# Reshaping a minibinder against a DUF3052 protein

An aspartate sat on an exposed β-strand of the target, a DUF3052 family protein from the Terrabacteria group, carrying its charge between two valines. A 73-residue minibinder lay alongside it. All structures and binding outcomes described here were computed, not measured.

Target sequence: MTAARDDRPSTRPLLDKLGVRPGMRVAVVGGFREDFLVLLRGRAAEVIDDPAGCDILLFAPEDRTELARVASLAASLRHDAALWIVRPRGSSAIGERETLAAGLEAGLVDVKVVHFSETHSAAKFVVRRRDR

Starting binder: QNNLSEFADDRFYRVGDDYYFYSPYWGKVYEFIVIPLPDGRYRLRIPKPIDDDIFDIRYFYVTREELERLLQQ

This is the structural model for those sequences.
């Protein structure tokens, strides 16, 4: 057992940490588990297919090559929307520096990081104020 | 004003190409990212822990000399 197993999550529900509120349009891209999708629908968020209409875009790249999609996803966002990139933690296939670089190159800036699950973290990216 | 006062109790250091800070308050070491800028300054991207599993990202823009002083603690 590592000390990392005792990094208990916040008492806040995951969707509160992600800022998902009832009535929001949430686009989901990538490999999300069904139990998360059920949780999302239970919050009375409208899960949609079109990133252009969303308030929140949740993106889970399945490997580092999928980080190339960040540019097109970012270009589709309204200026008041957020992109959350959900990636595995640690030394696994998709690193924090690569994720940050993809967001910055796409014209976004990260503002928050939360633990998504035991195995994943989520980084919140927003459109930079000078581009709004 | 772009000062690191909110991290005044923390100890910053480098190991090879990686950058870290120790928080006495949290009793943990965290990684931060240093990005060189075209004008010769550095952008410090520091994940400020606000809970066990929530970090607010802070950006600071420093000269090379300021970065070296930060790392010499």

That aspartate was D110. The binder's fifth strand paired with the same target strand through backbone hydrogen bonds to V111 and V113, while its second, third and fourth strands faced the target helix bearing E96, R97 and L100. Each mutant was made from, and compared with, the best design so far, which I call the template.

## Mutant 1: D18Y+D52N

Binder D18, on strand 2, formed a salt bridge with target R97, while loop residue D52 had no steady partner. My read on the prediction for D18Y+D52N: probably no real difference in affinity.

N52 hydrogen-bonded to the target backbone at D6, R8 and S10, but Y18 only grazed R97, and binder D53 lost its bridge to target K17. Gains and losses may have cancelled. The template stayed.

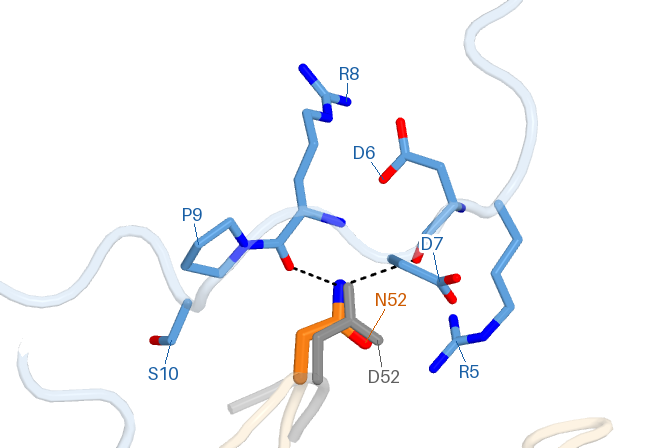
D52N near target R5 through S10, with the old side chain gray, the new one orange and target residues blue. These views use one predicted model apiece and draw its polar contacts as dashes; the text counts only contacts that most of the models share.

## Mutant 2: R45H+I57V

Binder R45, on strand 4, bridged target E96 and D110 and leaned on L100; I57, on strand 5, lay along target D110 through V113. The change was R45H+I57V, and the predicted hold on the target was looser.

H45 touched L100 and L104 and hydrogen-bonded to D110, but formed no salt bridge. The shorter V57 missed V113. Either loss could have mattered, and neither substitution was kept.

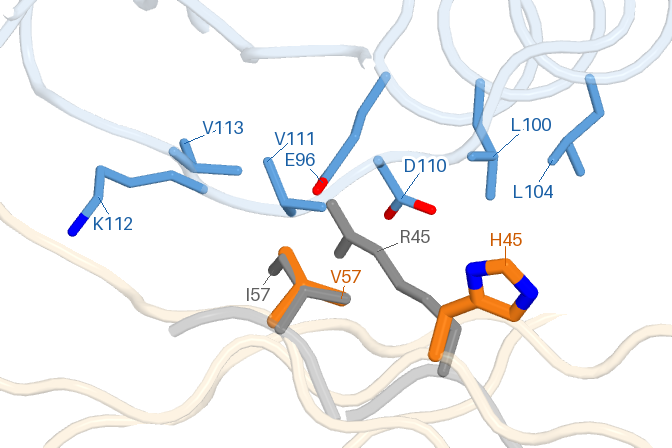
R45H+I57V with target E96, L100, L104 and D110 through V113.

## Mutant 3: E31L+R45K

Binder E31, on strand 3, merely brushed target R97, while R45 spanned E96 and D110. On this prediction, E31L+R45K would make binding much weaker.

The binder shifted, K45 retained only D110, L31 found no partner, and binder I33 left R97. Lysine kept the charge, but its compact amine probably could not span the acids as arginine's broad guanidinium had.

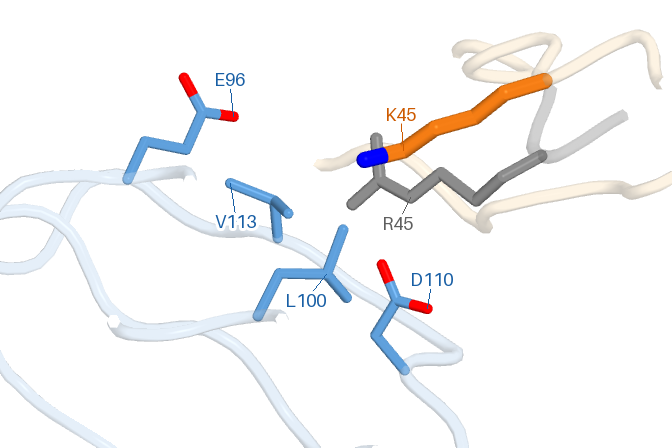
R45K with target E96, L100, D110 and V113.

## Mutant 4: I33F+D52N

Binder I33, on strand 3, rested against target E96, R97 and L100; D52 was unengaged. With I33F+D52N, the modelled association seemed to improve, and this became the template.

F33 met the same helix residues, perhaps covering them more fully. N52 again bonded to the target's N-terminal backbone, and binder W26 and I54 picked up target R5 and S10, respectively. Neither substitution was tested alone, so I could not divide the credit.

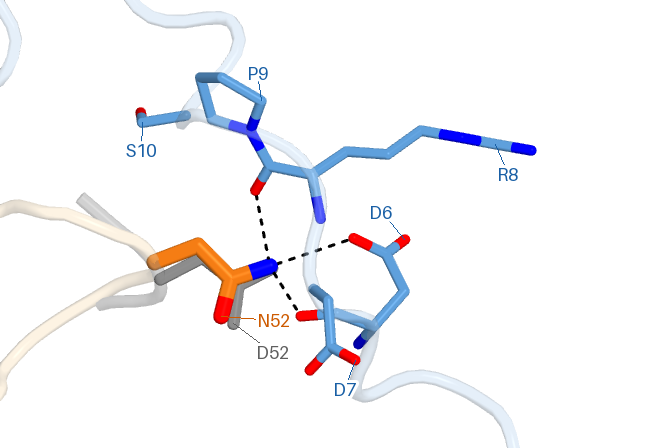
D52N with target D6 through S10.

## Mutant 5: D17Y+F55Y+Y59F

Binder loop residue D17 skimmed target R97. On strand 5, F55 paired with target V113, and Y59 touched V109 and hydrogen-bonded to D110. Against this target, D17Y+F55Y+Y59F was predicted to be a far worse binder than the template.

Y55 preserved the pairing and Y17 made no steady contact, while binder W26 left target R5. F59, lacking a hydroxyl, lost the D110 bond, which was my leading suspect.

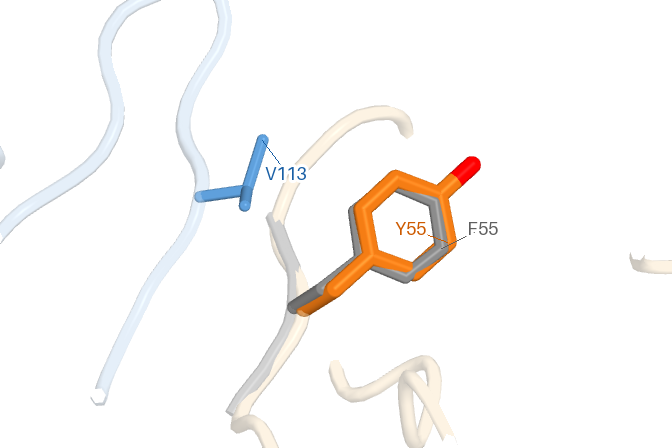
F55Y with target V113.

## Mutant 6: Y59W+F60Y

Binder Y59 engaged target V109 and D110, whereas its neighbor F60 had no lasting contact. My read on Y59W+F60Y: probably a gain in computed affinity. Both substitutions entered the template.

W59 reached the helix at L100 and L104 and hydrogen-bonded to the D110 backbone, although binder D56 lost its bridge to target K112. Y60 stayed uninvolved, so the likelier contributor was the indole, which combined a broad nonpolar face with a hydrogen-bond donor.

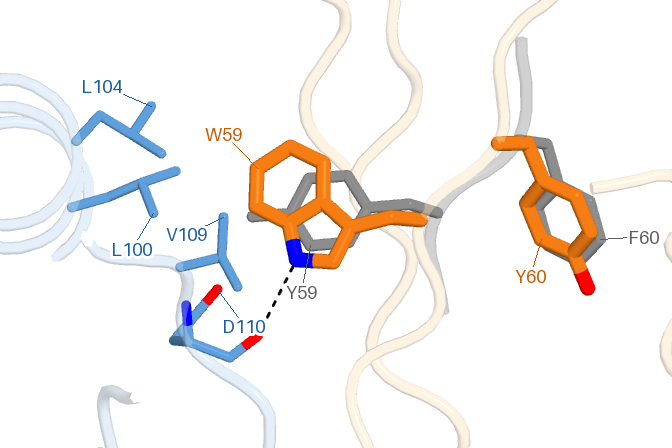
Y59W+F60Y with target L100, L104, V109 and D110.

## Mutant 7: I57M+W59F

Binder I57 lined the target strand, and W59 linked that strand to the helix leucines. The change was I57M+W59F; the predicted hold was far looser.

F59 fell back to V109 and D110, without the leucines or the hydrogen bond. M57 kept its backbone pairing but lost K112, which bridged to binder D56 again. The smaller, donor-free ring probably hurt, and flexible methionine may have suited the strand less than β-branched isoleucine.

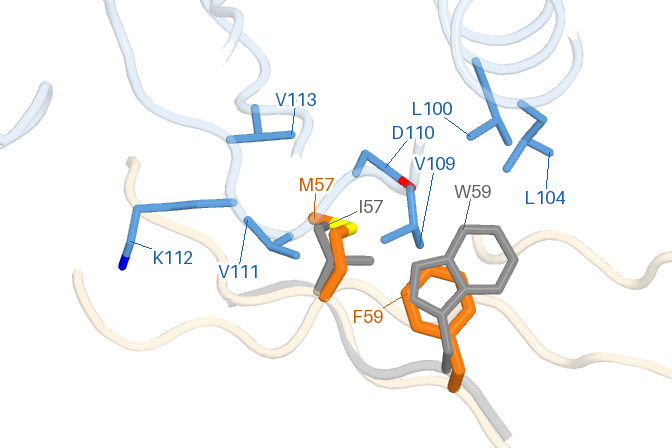
I57M+W59F with target L100, L104 and V109 through V113.

## Mutant 8: N52D+D56E

Binder N52 held the target backbone at D6, R8 and S10; D56, on strand 5, hardly reached V111 and K112. On this prediction, N52D+D56E would leave binding about the same.

D52 gave up those backbone bonds, and E56 only grazed V111. I inferred that they were worth little, perhaps because ordering a terminal segment costs entropy. The template kept N52 and D56.

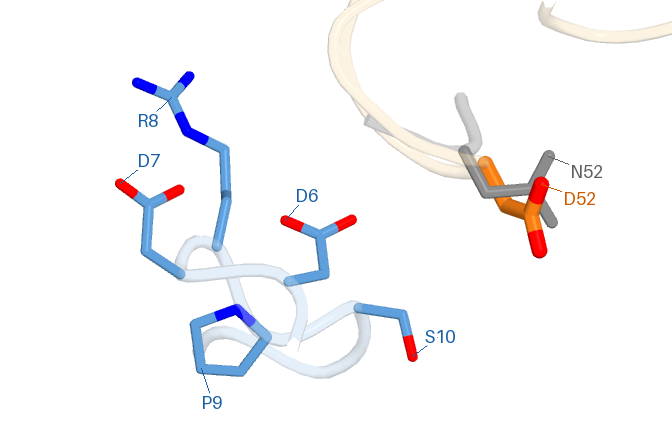
N52D with target D6 through S10.

## Mutant 9: N52H+I54F

Binder N52 lay on the target's N-terminal segment, and I54, on strand 5, nestled against S10, K17 and V114. With N52H+I54F, the computed association seemed to deteriorate.

H52 disengaged, while F54 kept V114 but traded S10 and K17 for R12 and K112. Since losing the N52 contacts had just been tolerated, I suspected that the bulky ring fitted poorly among these basic residues.

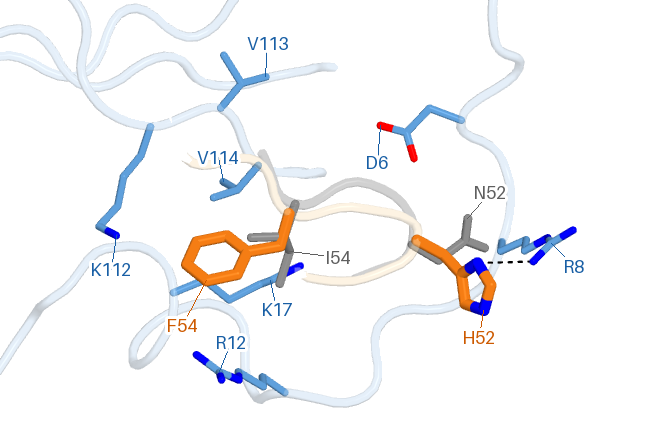
N52H+I54F with target D6, R8, R12, K17 and K112 through V114.

## Mutant 10: D18N+R45H+Y61D

Binder D18 paired with target R97, and R45 with E96 and D110; Y61, on strand 5, just reached R128. For this target, D18N+R45H+Y61D was modelled as a much poorer binder than the template.

N18 and D61 had no steady partners, and H45 kept only L100 and a hydrogen bond to D110. Stripping the salt bridges from the helix plausibly explained much of the drop.

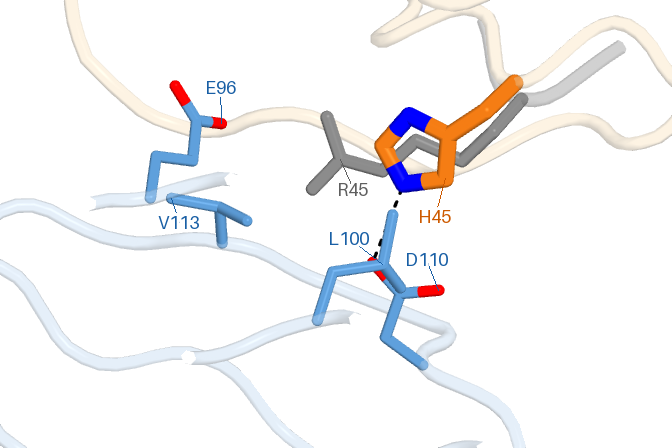
R45H with target E96, L100, D110 and V113.

## Mutant 11: K28H+R45Y

Binder K28, on strand 3, lightly touched target D6 and D7, while R45 joined E96 to D110. My read on K28H+R45Y: probably a large loss in predicted affinity.

The binder could not be placed reliably, leaving no new contacts to interpret. On chemical grounds, neutral tyrosine looked a poor partner for neighboring carboxylates.

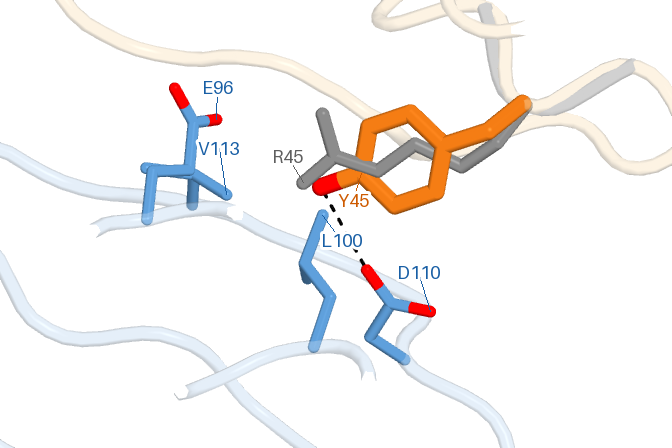
R45Y with target E96, L100, D110 and V113.

## Mutant 12: I35V+D56P

Binder I35, on strand 3, made glancing contact with target L104, as D56 did with V111 and K112. The change was I35V+D56P, and the computed grip was much looser.

V35 lost touch and P56 remained marginal. The preceding binder loop changed partners, with D51 and D53 bridging to target R12. The direct contacts explained little, but proline lacks an amide hydrogen and constrains the backbone, so it probably strained the pairing strand.

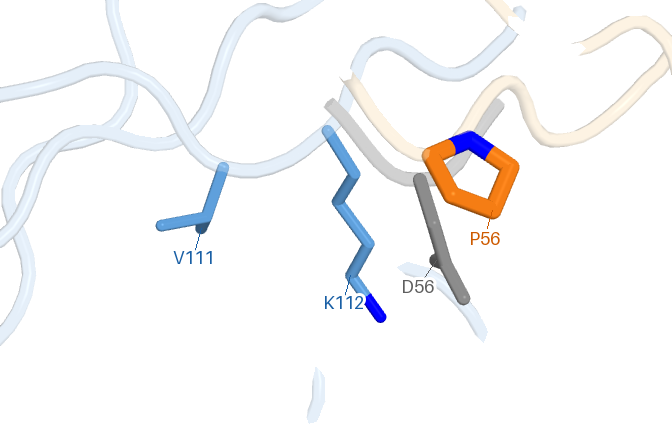
D56P with target V111 and K112.

## Mutant 13: R43Q+R45K+I57V

Binder R43, on strand 4, sat near the like charge of target R128. R45 bridged E96 and D110, and I57 lined the target strand. On this prediction, R43Q+R45K+I57V would make binding far weaker.

No dependable arrangement of the complex emerged. Any relief of repulsion was apparently outweighed, perhaps by R45K and I57V, each of which had already appeared in a poorer mutant.

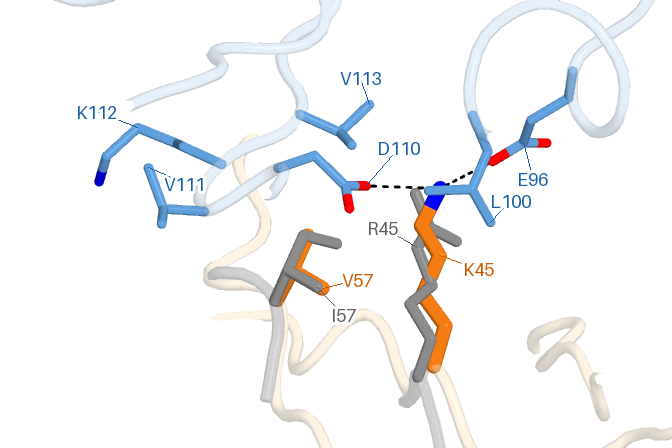
R45K+I57V with target E96, L100 and D110 through V113.

## Mutant 14: Y25E+F33Y+I54E

Binder loop residue Y25 had no steady partner, F33 covered target E96, R97 and L100, and I54 touched S10, K17 and V114. With Y25E+F33Y+I54E, the predicted association seemed to improve, and all three joined the template.

Y33 kept its packing and added a hydrogen bond to E96. E54 bridged to K17 and bonded to the backbone of target H115, which binder D53 released. Binder D56 regained K112, while E25 stayed free. Better polar matching at 33 and 54 was a plausible cause, though their shares were unresolved.

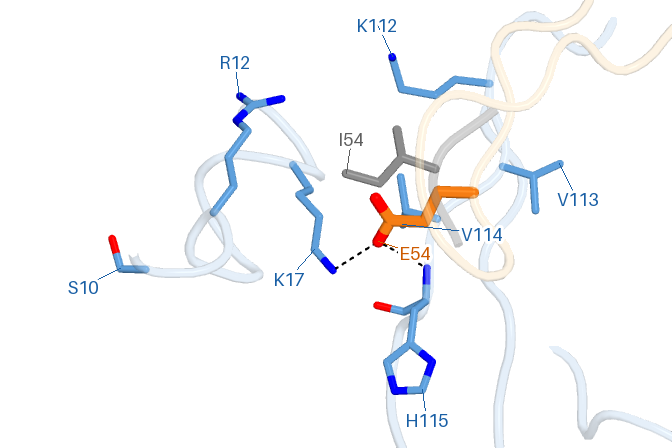
I54E with target S10, R12, K17 and K112 through H115.

## Mutant 15: D18E+Y61F

In the new template, binder D18 bridged to target R97 and Y61 hydrogen-bonded to R128. Against this target, D18E+Y61F was predicted to bind about as well as the template, which was retained.

Neither new residue kept a steady contact. Those interactions seemed dispensable here, perhaps because they were peripheral and binder E31 now also paired with R97.

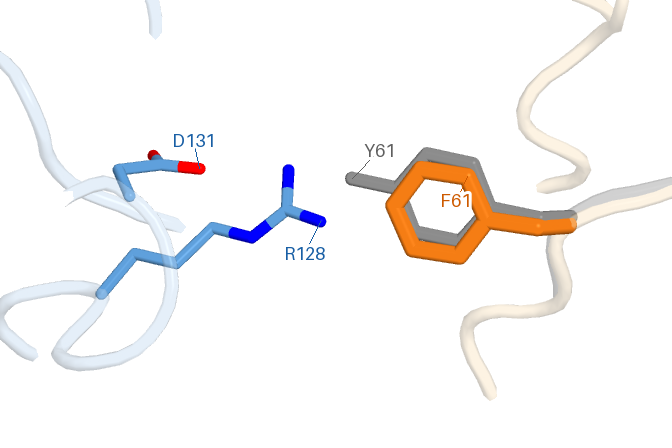
Y61F with target R128 and D131.

## Mutant 16: E31D+E54K+F55W

Binder E31 bridged to target R97, E54 engaged K17 and H115, and F55 paired with V113. My read on E31D+E54K+F55W: probably a steep loss in modelled affinity.

The binder's position was too uncertain to assign contacts. Placing lysine beside K17 was the obvious electrostatic suspect, but the shorter acid or the bulkier ring could also have contributed.

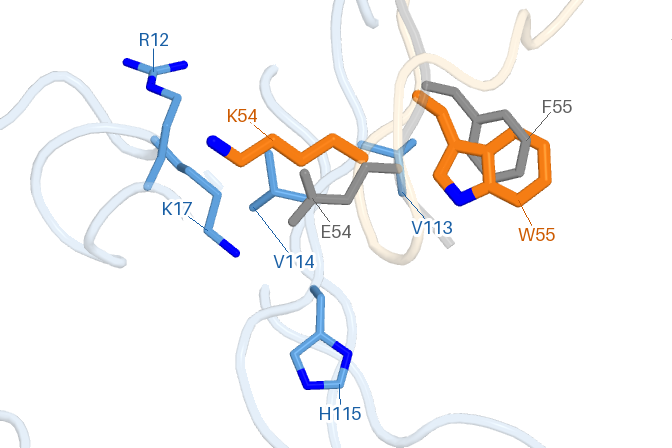
E54K+F55W, laid onto the template's pose, with target R12, K17 and V113 through H115.

## Mutant 17: E31Q+D53I

Binder E31 paired with target R97, while loop residue D53 only skirted V113 through H115. The change was E31Q+D53I; the expected hold was looser.

Q31 lost the salt bridge. I53 settled against target P9 and H115, and binder E25 and W26 reached target R5, but E54 no longer packed against K17. The added contacts apparently did not repay the losses at R97 and K17.

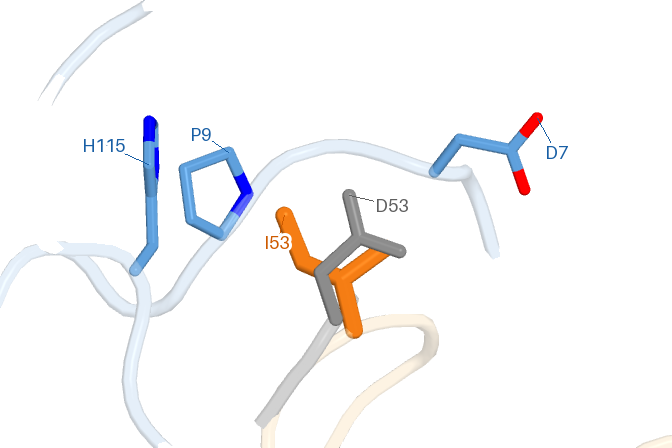
D53I with target D7, P9 and H115.

## The final design and what the target favored

The best design was mutant 14, carrying Y25E+F33Y+D52N+I54E+Y59W+F60Y relative to the start. It was predicted to bind far better than the starting binder, with a confidently modelled interface.

Final binder: QNNLSEFADDRFYRVGDDYYFYSPEWGKVYEFYVIPLPDGRYRLRIPKPIDNDEFDIRWYYVTREELERLLQQ

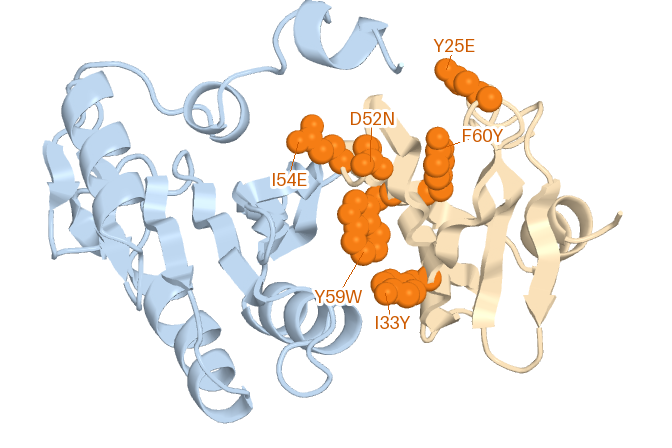
The final complex, with the target pale blue, the binder pale orange and side chains that differ from the start as orange spheres.

The predictions favored a regular binder strand, with F55 and I57 pairing against target V113 and V111. They favored arginine at binder position 45, spanning target E96 and D110: every mutant replacing it fared worse, although each carried other substitutions too. At 59 they favored an aromatic hydrogen-bond donor, with tryptophan reaching both D110 and the helix leucines.

Around that core, the preferred binder had an aromatic ring at 33 against the helix, glutamate at 54 facing target K17, and an acid within reach of target R97, supplied by E31 and D18. The contacts of binder residues 52 and 61 appeared less important.

Judging from these combined substitutions, the things to avoid were proline in the pairing strand, any departure from R45 or I57, phenylalanine at 59, a bulky ring or positive charge at 54, and removal of the glutamate at 31.